The binder covered a patch of helices and loops on a DUF4065 domain-containing protein from Bacilli. This surface was rich in tyrosine, histidine and other ring-bearing side chains, and it also offered an exposed leucine and several positively charged residues. All structures and outcomes described here were computed, with each prediction assessed at the binding interface, and none was measured.

Target sequence: MNAEYSVFDIATWFLNKESMTPKKLQKLCYYAYAWGLVFFNESIDNIENRLFPNKIEAWVHGPVIPEVYHKYSKYGYGEIEKTENTREFSPDVLDLLEQVWQIYGGYDGNQLESITHQEKPWVKAREGFGPLDRCNKVISDKDMMLCYGER

Starting design, a minibinder of 66 residues: MDYNKIALKVLEKAIEKHPDFKDMPVEKQIEIFKKELEEEYGIDLQQYDTWWLLQIGEDELKRLNQ

Structure prediction before any mutation:
Amino acid sequence: MNAEYSVFDIATWFLNKESMTPKKLQKLCYYAYAWGLVFFNESIDNIENRLFPNKIEAWVHGPVIPEVYHKYSKYGYGEIEKTENTREFSPDVLDLLEQVWQIYGGYDGNQLESITHQEKPWVKAREGFGPLDRCNKVISDKDMMLCYGER
Amino acid sequence: MDYNKIALKVLEKAIEKHPDFKDMPVEKQIEIFKKELEEEYGIDLQQYDTWWLLQIGEDELKRLNQ
Repeated sequence: MNAEYSVFDIATWFLNKESMTPKKLQKLCYYAYAWGLVFFNESIDNIENRLFPNKIEAWVHGPVIPEVYHKYSKYGYGEIEKTENTREFSPDVLDLLEQVWQIYGGYDGNQLESITHQEKPWVKAREGFGPLDRCNKVISDKDMMLCYGER
Repeated sequence: MDYNKIALKVLEKAIEKHPDFKDMPVEKQIEIFKKELEEEYGIDLQQYDTWWLLQIGEDELKRLNQ
């Protein structure tokens, strides 16, 4: 597993499961990336495998991938339509995506936001910022691995 | 419905009514934006969606101004 997938390959996989808000899609893509760091790397000091190359930023409403935000911003708080388009994934990546869906897919976007607000990767990236301050700090891969690797 | 256009229109109206809008604390910006959104479109938003739409409006305004 490596960076041979785009974040939009991942987003489309989730949209193949059901229609959802842009906020929910963002959080699912975030958790796929974060757990991908845990599943596909042996050491926090040598992170070689990332599900996608995009940076994830610590916005007010939790982790956000700016490219995904810009693609789906026109939907606002509405739902992006379910899609029948998807690509093939390696067995390991598909297994990761199914597990992320099993754990997180039953939450709505506001519930997922609340969960991410309580977790160190987002909290640490927000240090020095007020709760409604605009912030484009990149969430640390190491902090994600520390947080989710303890689970 | 294209929320990029909706958010831009609401933001422009908020700035028109409040020339000091850009200097306000973000909490006040959200309050004003929510009021304008509800008045203009009758859309009932949760607090988190209001910030999200304000961000969309700001990005759209930036895009049009280069």

## Step 1: W51H

The W51H variant was built from the starting design and was predicted to be a far weaker binder. W51, in binder helix 3, had rested against target W59, V60 and H61, whereas the variant could not be placed reliably. Histidine is smaller and more polar, and probably covered this patch poorly.

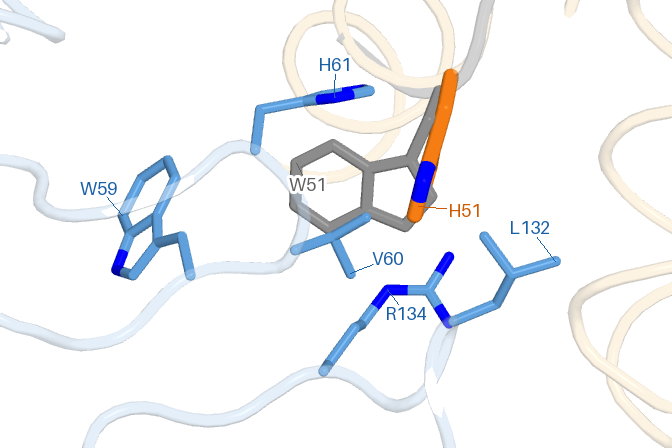
W51H overlaid on the earlier pose, with the old side chain gray, the new one orange and target W59, V60, H61, L132 and R134 blue. Only one of the repeated predictions is pictured each time, with dashes for its possible hydrogen bonds; the description keeps to bonds found in a majority of the models.

## Step 2: L54A

According to the structural model, L54A greatly decreased binding. L54, in binder helix 3, had only grazed target R134, so its contacts did not explain why the bound arrangement became uncertain. The leucine may have supported the binder's own fold.

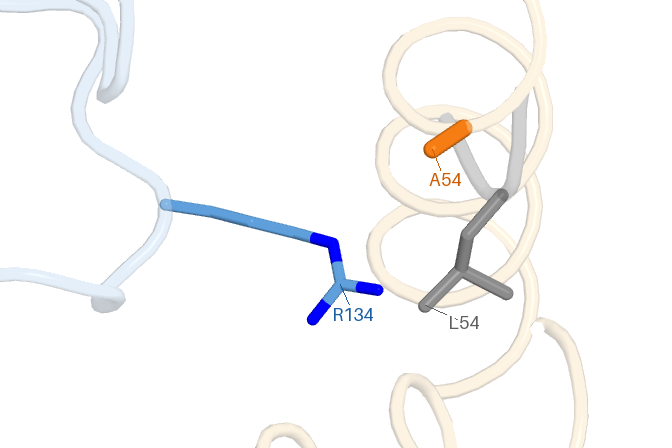
L54A overlaid on the earlier pose, beside target R134.

## Step 3: D49I

Carrying D49I, the binder was expected to attach much less firmly. D49, in binder helix 3, had lain against target Y77, and no dependable complex emerged with isoleucine. A branched hydrocarbon may have been unsuited to a site held by a short, polar side chain.

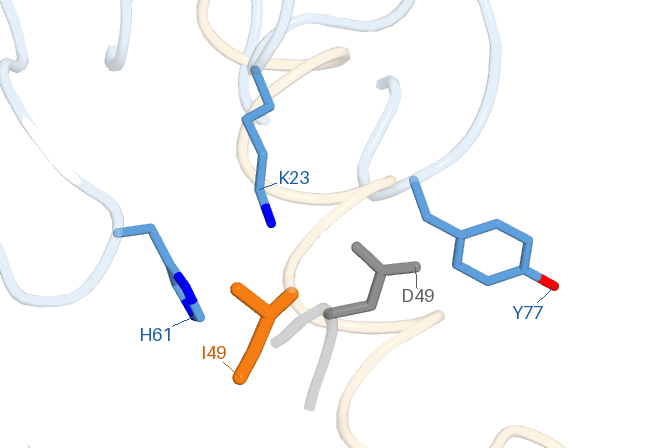
D49I overlaid on the earlier pose, with target K23, H61 and Y77.

## Step 4: I56L

The I56L variant was modelled as much the weaker binder. In binder helix 3, I56 had touched target Y69 and S73, with its backbone hydrogen-bonded to Y69. Leucine left the placement in doubt despite being equal in size, which suggested that the branching of the side chain mattered.

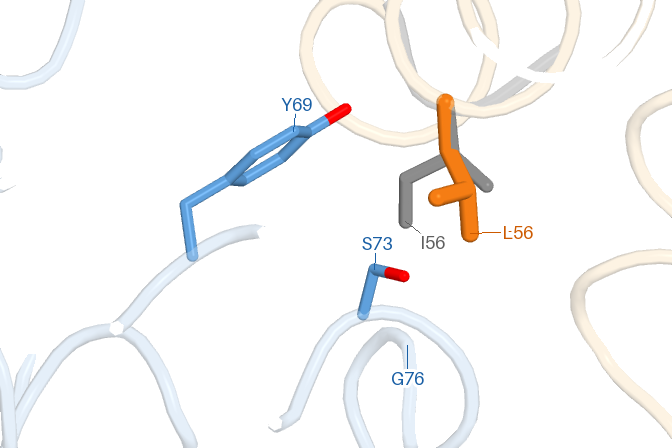
I56L overlaid on the earlier pose, with target Y69, S73 and G76.

## Step 5: Q55E

In the prediction, Q55E sharply decreased binding. Q55, in binder helix 3, had leaned on target W59 and made a backbone hydrogen bond to Y69. Glutamate gave no clear binding mode, perhaps because a charge is costly to shield from water beside a tryptophan ring.

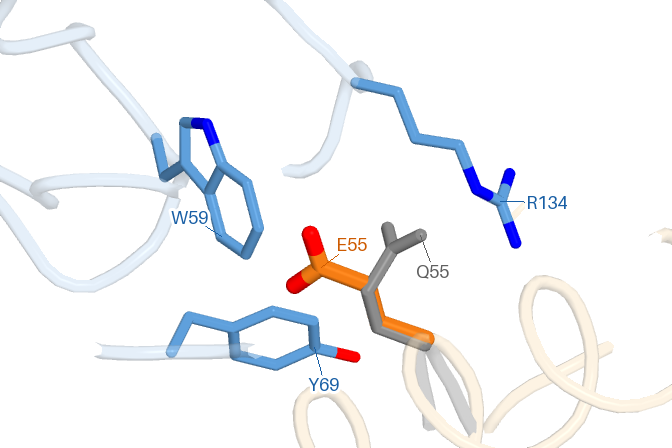
Q55E overlaid on the earlier pose, with target W59, Y69 and R134.

## Step 6: L53Y

With L53Y, the binder was predicted to hold the target far less firmly. L53, in binder helix 3, had sat against target Y77, but the variant's position was unresolved. The longer, rigid tyrosine may have crowded this site.

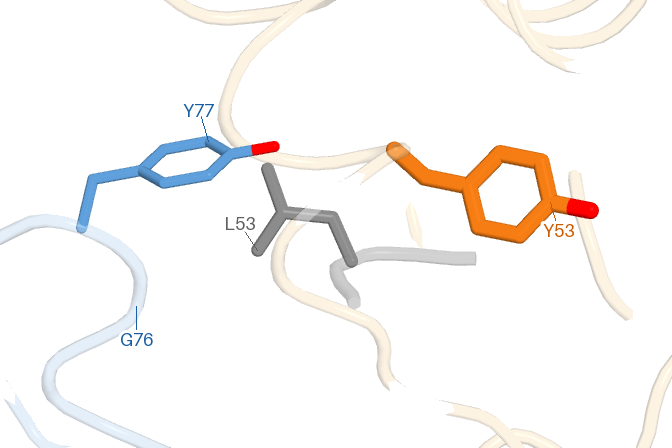
L53Y beside target G76 and Y77.

## Step 7: E27W

The E27W variant, again made from the starting design, was computed to be far weaker toward the target. E27, in binder helix 2, had contacted target L132. Although tryptophan might seem a natural partner for leucine, it yielded no trustworthy complex, possibly because of its bulk or the lost charge.

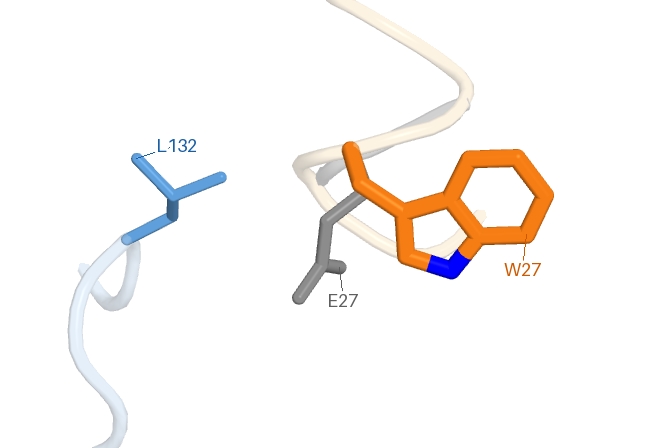
E27W overlaid on the earlier pose, beside target L132.

## Step 8: D49W

According to the model, D49W strongly decreased binding. The contact of binder D49 with target Y77 gave way to an uncertain arrangement. Since isoleucine had fared similarly, the position appeared to prefer the small size or polarity of aspartate to added hydrophobic surface.

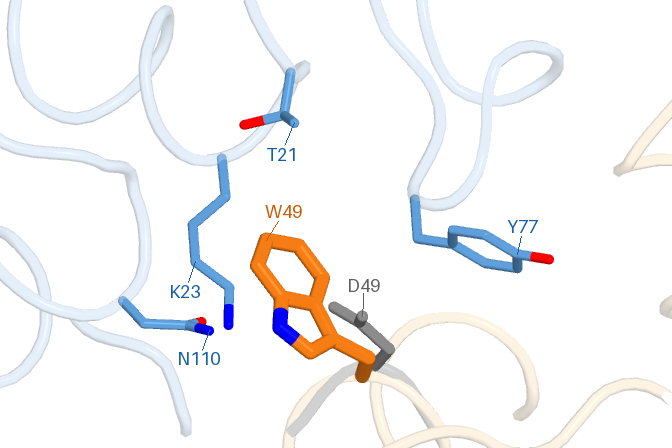
D49W overlaid on the earlier pose, with target K23, Y77 and N110.

## Step 9: Y3V

Carrying Y3V, the binder was expected to attach far more loosely. Y3, in binder helix 1, had stretched along target K74, Y75 and G76, with a hydrogen bond between its backbone and that of K74. The variant found no settled position, and valine was probably too short to cover this stretch.

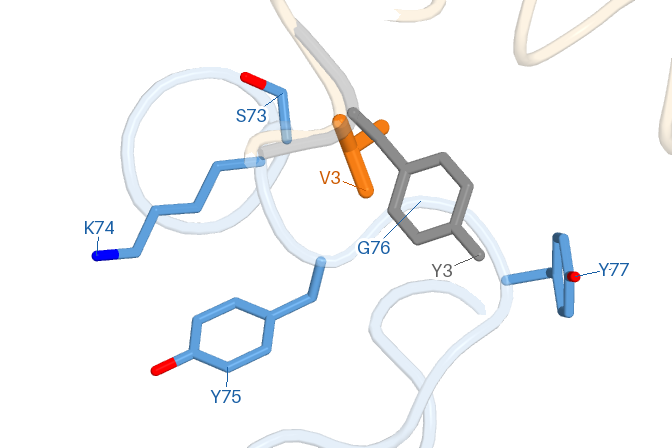
Y3V overlaid on the earlier pose, with target S73 through Y77.

## Step 10: W52E

The W52E variant was predicted to be by far the weaker binder. W52, in binder helix 3, had nestled among target H61, V64 and Y69. Glutamate exchanged a broad ring for a charge in a probably sheltered site, and no convincing complex remained.

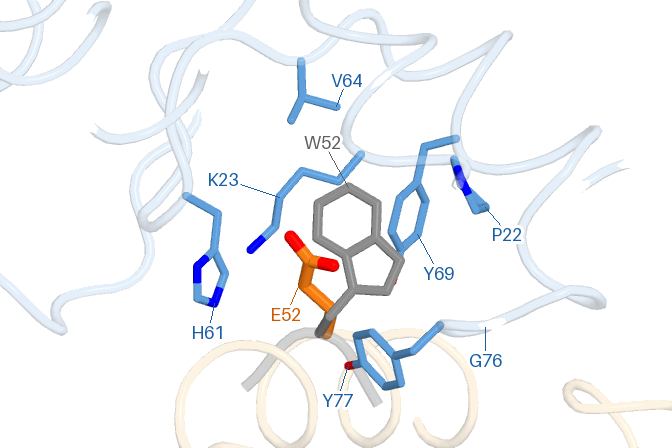
W52E among target P22, K23, H61, V64 and Y69.

## Step 11: Y3R

In the structural model, Y3R greatly reduced binding. Binder Y3 had covered target K74 through G76, whereas the contacts of arginine could not be assigned with confidence. Taken with Y3V, this suggested that length alone was insufficient and that the aromatic ring mattered.

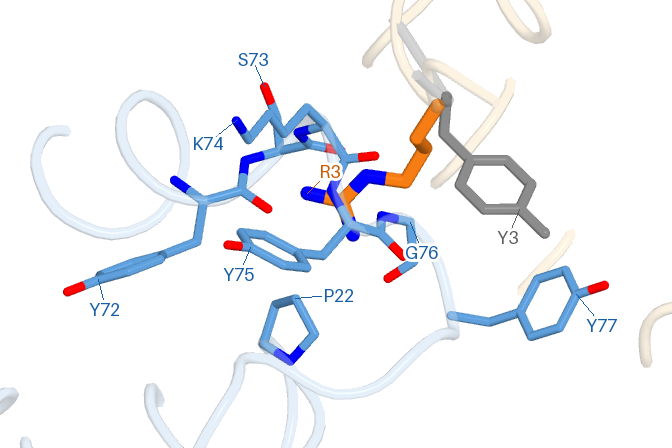
Y3R overlaid on the earlier pose, with target P22 and Y72 through Y77.

## Step 12: W52V

With W52V, the binder was expected to attach much less firmly. The fit of binder W52 against target H61, V64 and Y69 had no reliable counterpart in the variant. Both a charged and a small nonpolar replacement had now fared poorly, pointing to a need for the large ring.

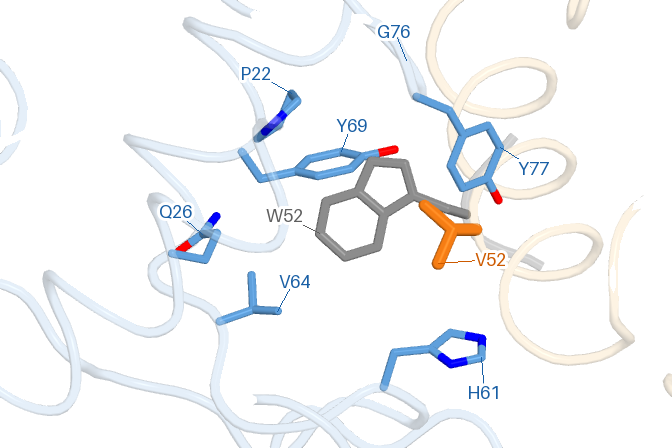
W52V among target P22, Q26, H61, V64 and Y69.

## Step 13: E27G

The E27G variant was modelled as a far weaker binder. Glycine removed the side chain that had met target L132, and the complex became ill-defined. It may also have loosened binder helix 2, although the similar result with tryptophan suggested that glutamate's own size or charge was useful.

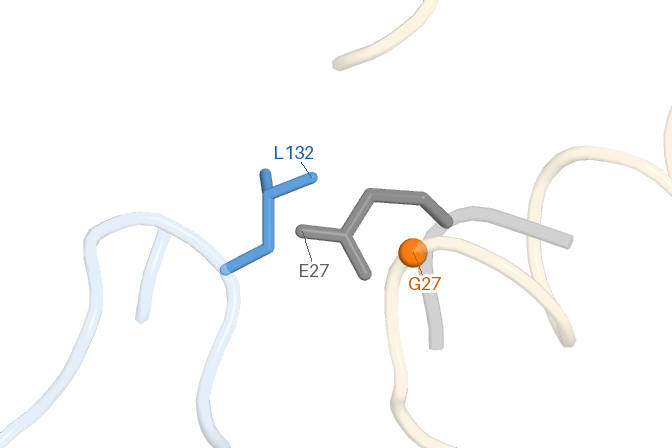
E27G beside target L132.

## Step 14: E58Q

According to the model, E58Q decreased binding, though less severely than the preceding mutations. E58, in binder helix 3, had formed a salt bridge with target R134. Neutral glutamine cannot supply that charge pairing, which may explain the variant's uncertain placement. The starting design remained the best design so far.

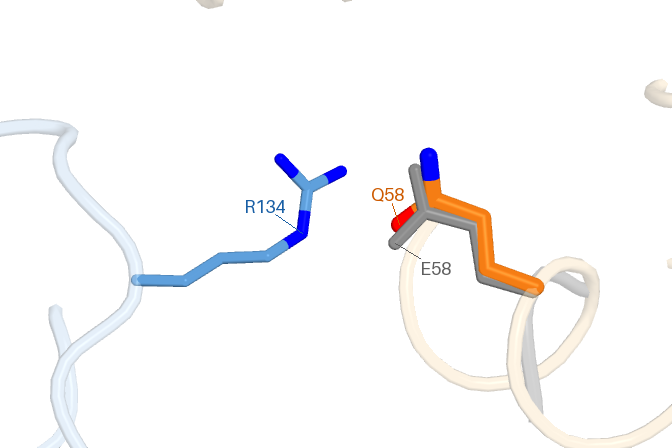
E58Q overlaid on the earlier pose, beside target R134.

## Step 15: N4A

Carrying N4A, the binder was predicted to attach far more firmly, and this became the best design so far. N4, in binder helix 1, had hydrogen-bonded to target S73 and pressed against K74, whereas alanine only brushed them.

Elsewhere, binder W52 gained a hydrogen bond to the backbone of target G76, and binder D59 settled against target Y69. Packing was lost between binder Y3, W51 and W52 and target K74, W59 and V64, respectively. The small, helix-favoring alanine may have let the whole binder seat better, outweighing these losses.

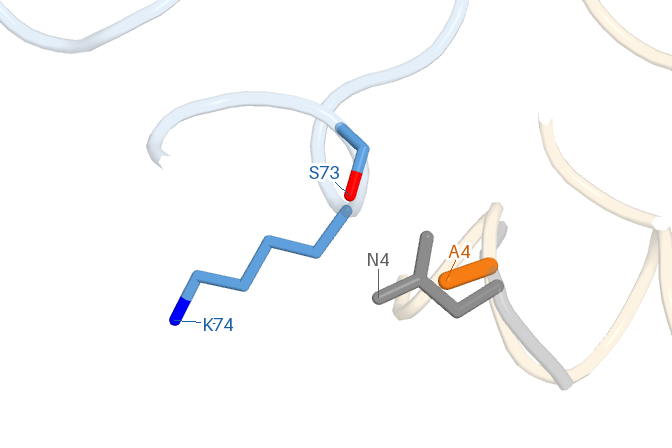
N4A beside target S73 and K74.

## Step 16: W51H

The W51H variant was built this time from the N4A design, and was predicted to be much the weaker binder. In that design, binder W51 had touched target V60, H61 and R134 and hydrogen-bonded to the backbone of L132. Histidine again gave no dependable complex, consistent with a poor fit for a small polar ring in either background.

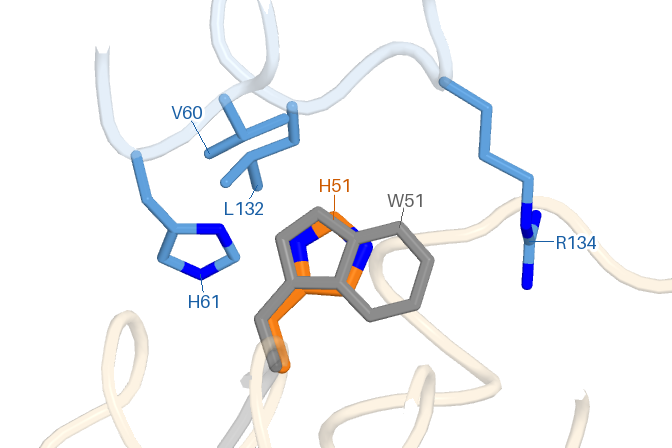
W51H overlaid on the earlier pose, with target V60, H61, L132 and R134.

## Step 17: W51M

According to the structural model, W51M increased binding relative to the N4A design, and the mutation was kept. Binder M51 lay against target H61 and L132, giving up tryptophan's hydrogen bond and its contacts with V60 and R134. Binder Y48 also gained a backbone hydrogen bond to target K23. Unlike histidine, methionine preserved a nonpolar surface, and its flexibility may have allowed a closer fit than tryptophan did.

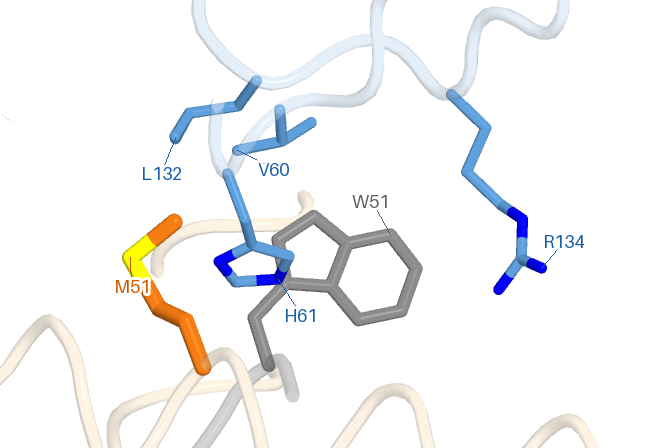
W51M with target V60, H61, L132 and R134.

## The final design

The best design overall carried N4A/W51M. It was predicted to bind far more strongly than the starting design, and its interface was modelled with confidence.

Final sequence: MDYAKIALKVLEKAIEKHPDFKDMPVEKQIEIFKKELEEEYGIDLQQYDTMWLLQIGEDELKRLNQ

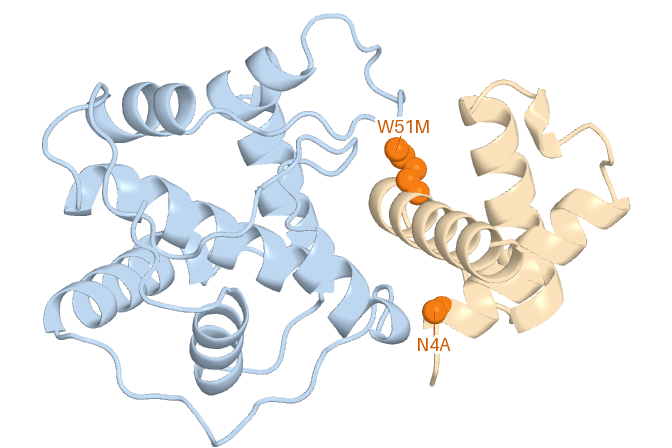
The whole final complex, with the target pale blue, the binder pale orange and the N4A/W51M side chains as orange spheres.

For this target, the predictions favored an interface centered on binder helix 3. Tryptophan suited position 52, where it met target P22, K23, H61 and Y69 and hydrogen-bonded to the backbone of G76. Nearby, the preferred residues were a flexible, nonpolar methionine at 51 against target H61 and L132, isoleucine at 56 against Y69 and S73, and neutral glutamine at 55 against W59 and R134.

Polar contacts surrounded this center. Binder D49 lay against target Y77 and hydrogen-bonded to N110, while the acidic binder residues E58 and D59 paired with target R134. Binder Y48 reached target K23, N110, E113 and H117, although neither it nor D59 was varied. On the binder's other helices, the predictions favored an aromatic residue at 3 along target Y75 through Y77, a small alanine at 4, and glutamate at 27 beside target L132.

The predictions disfavored shrinking binder W52 or L54, removing the ring at 3, replacing the acids at 27, 49 or 58, and introducing histidine at 51, tyrosine at 53, glutamate at 55 or leucine at 56. Both retained mutations gave up a hydrogen bond at the mutated position while another formed elsewhere, suggesting that the overall fit to this surface could count for more than an individual polar contact.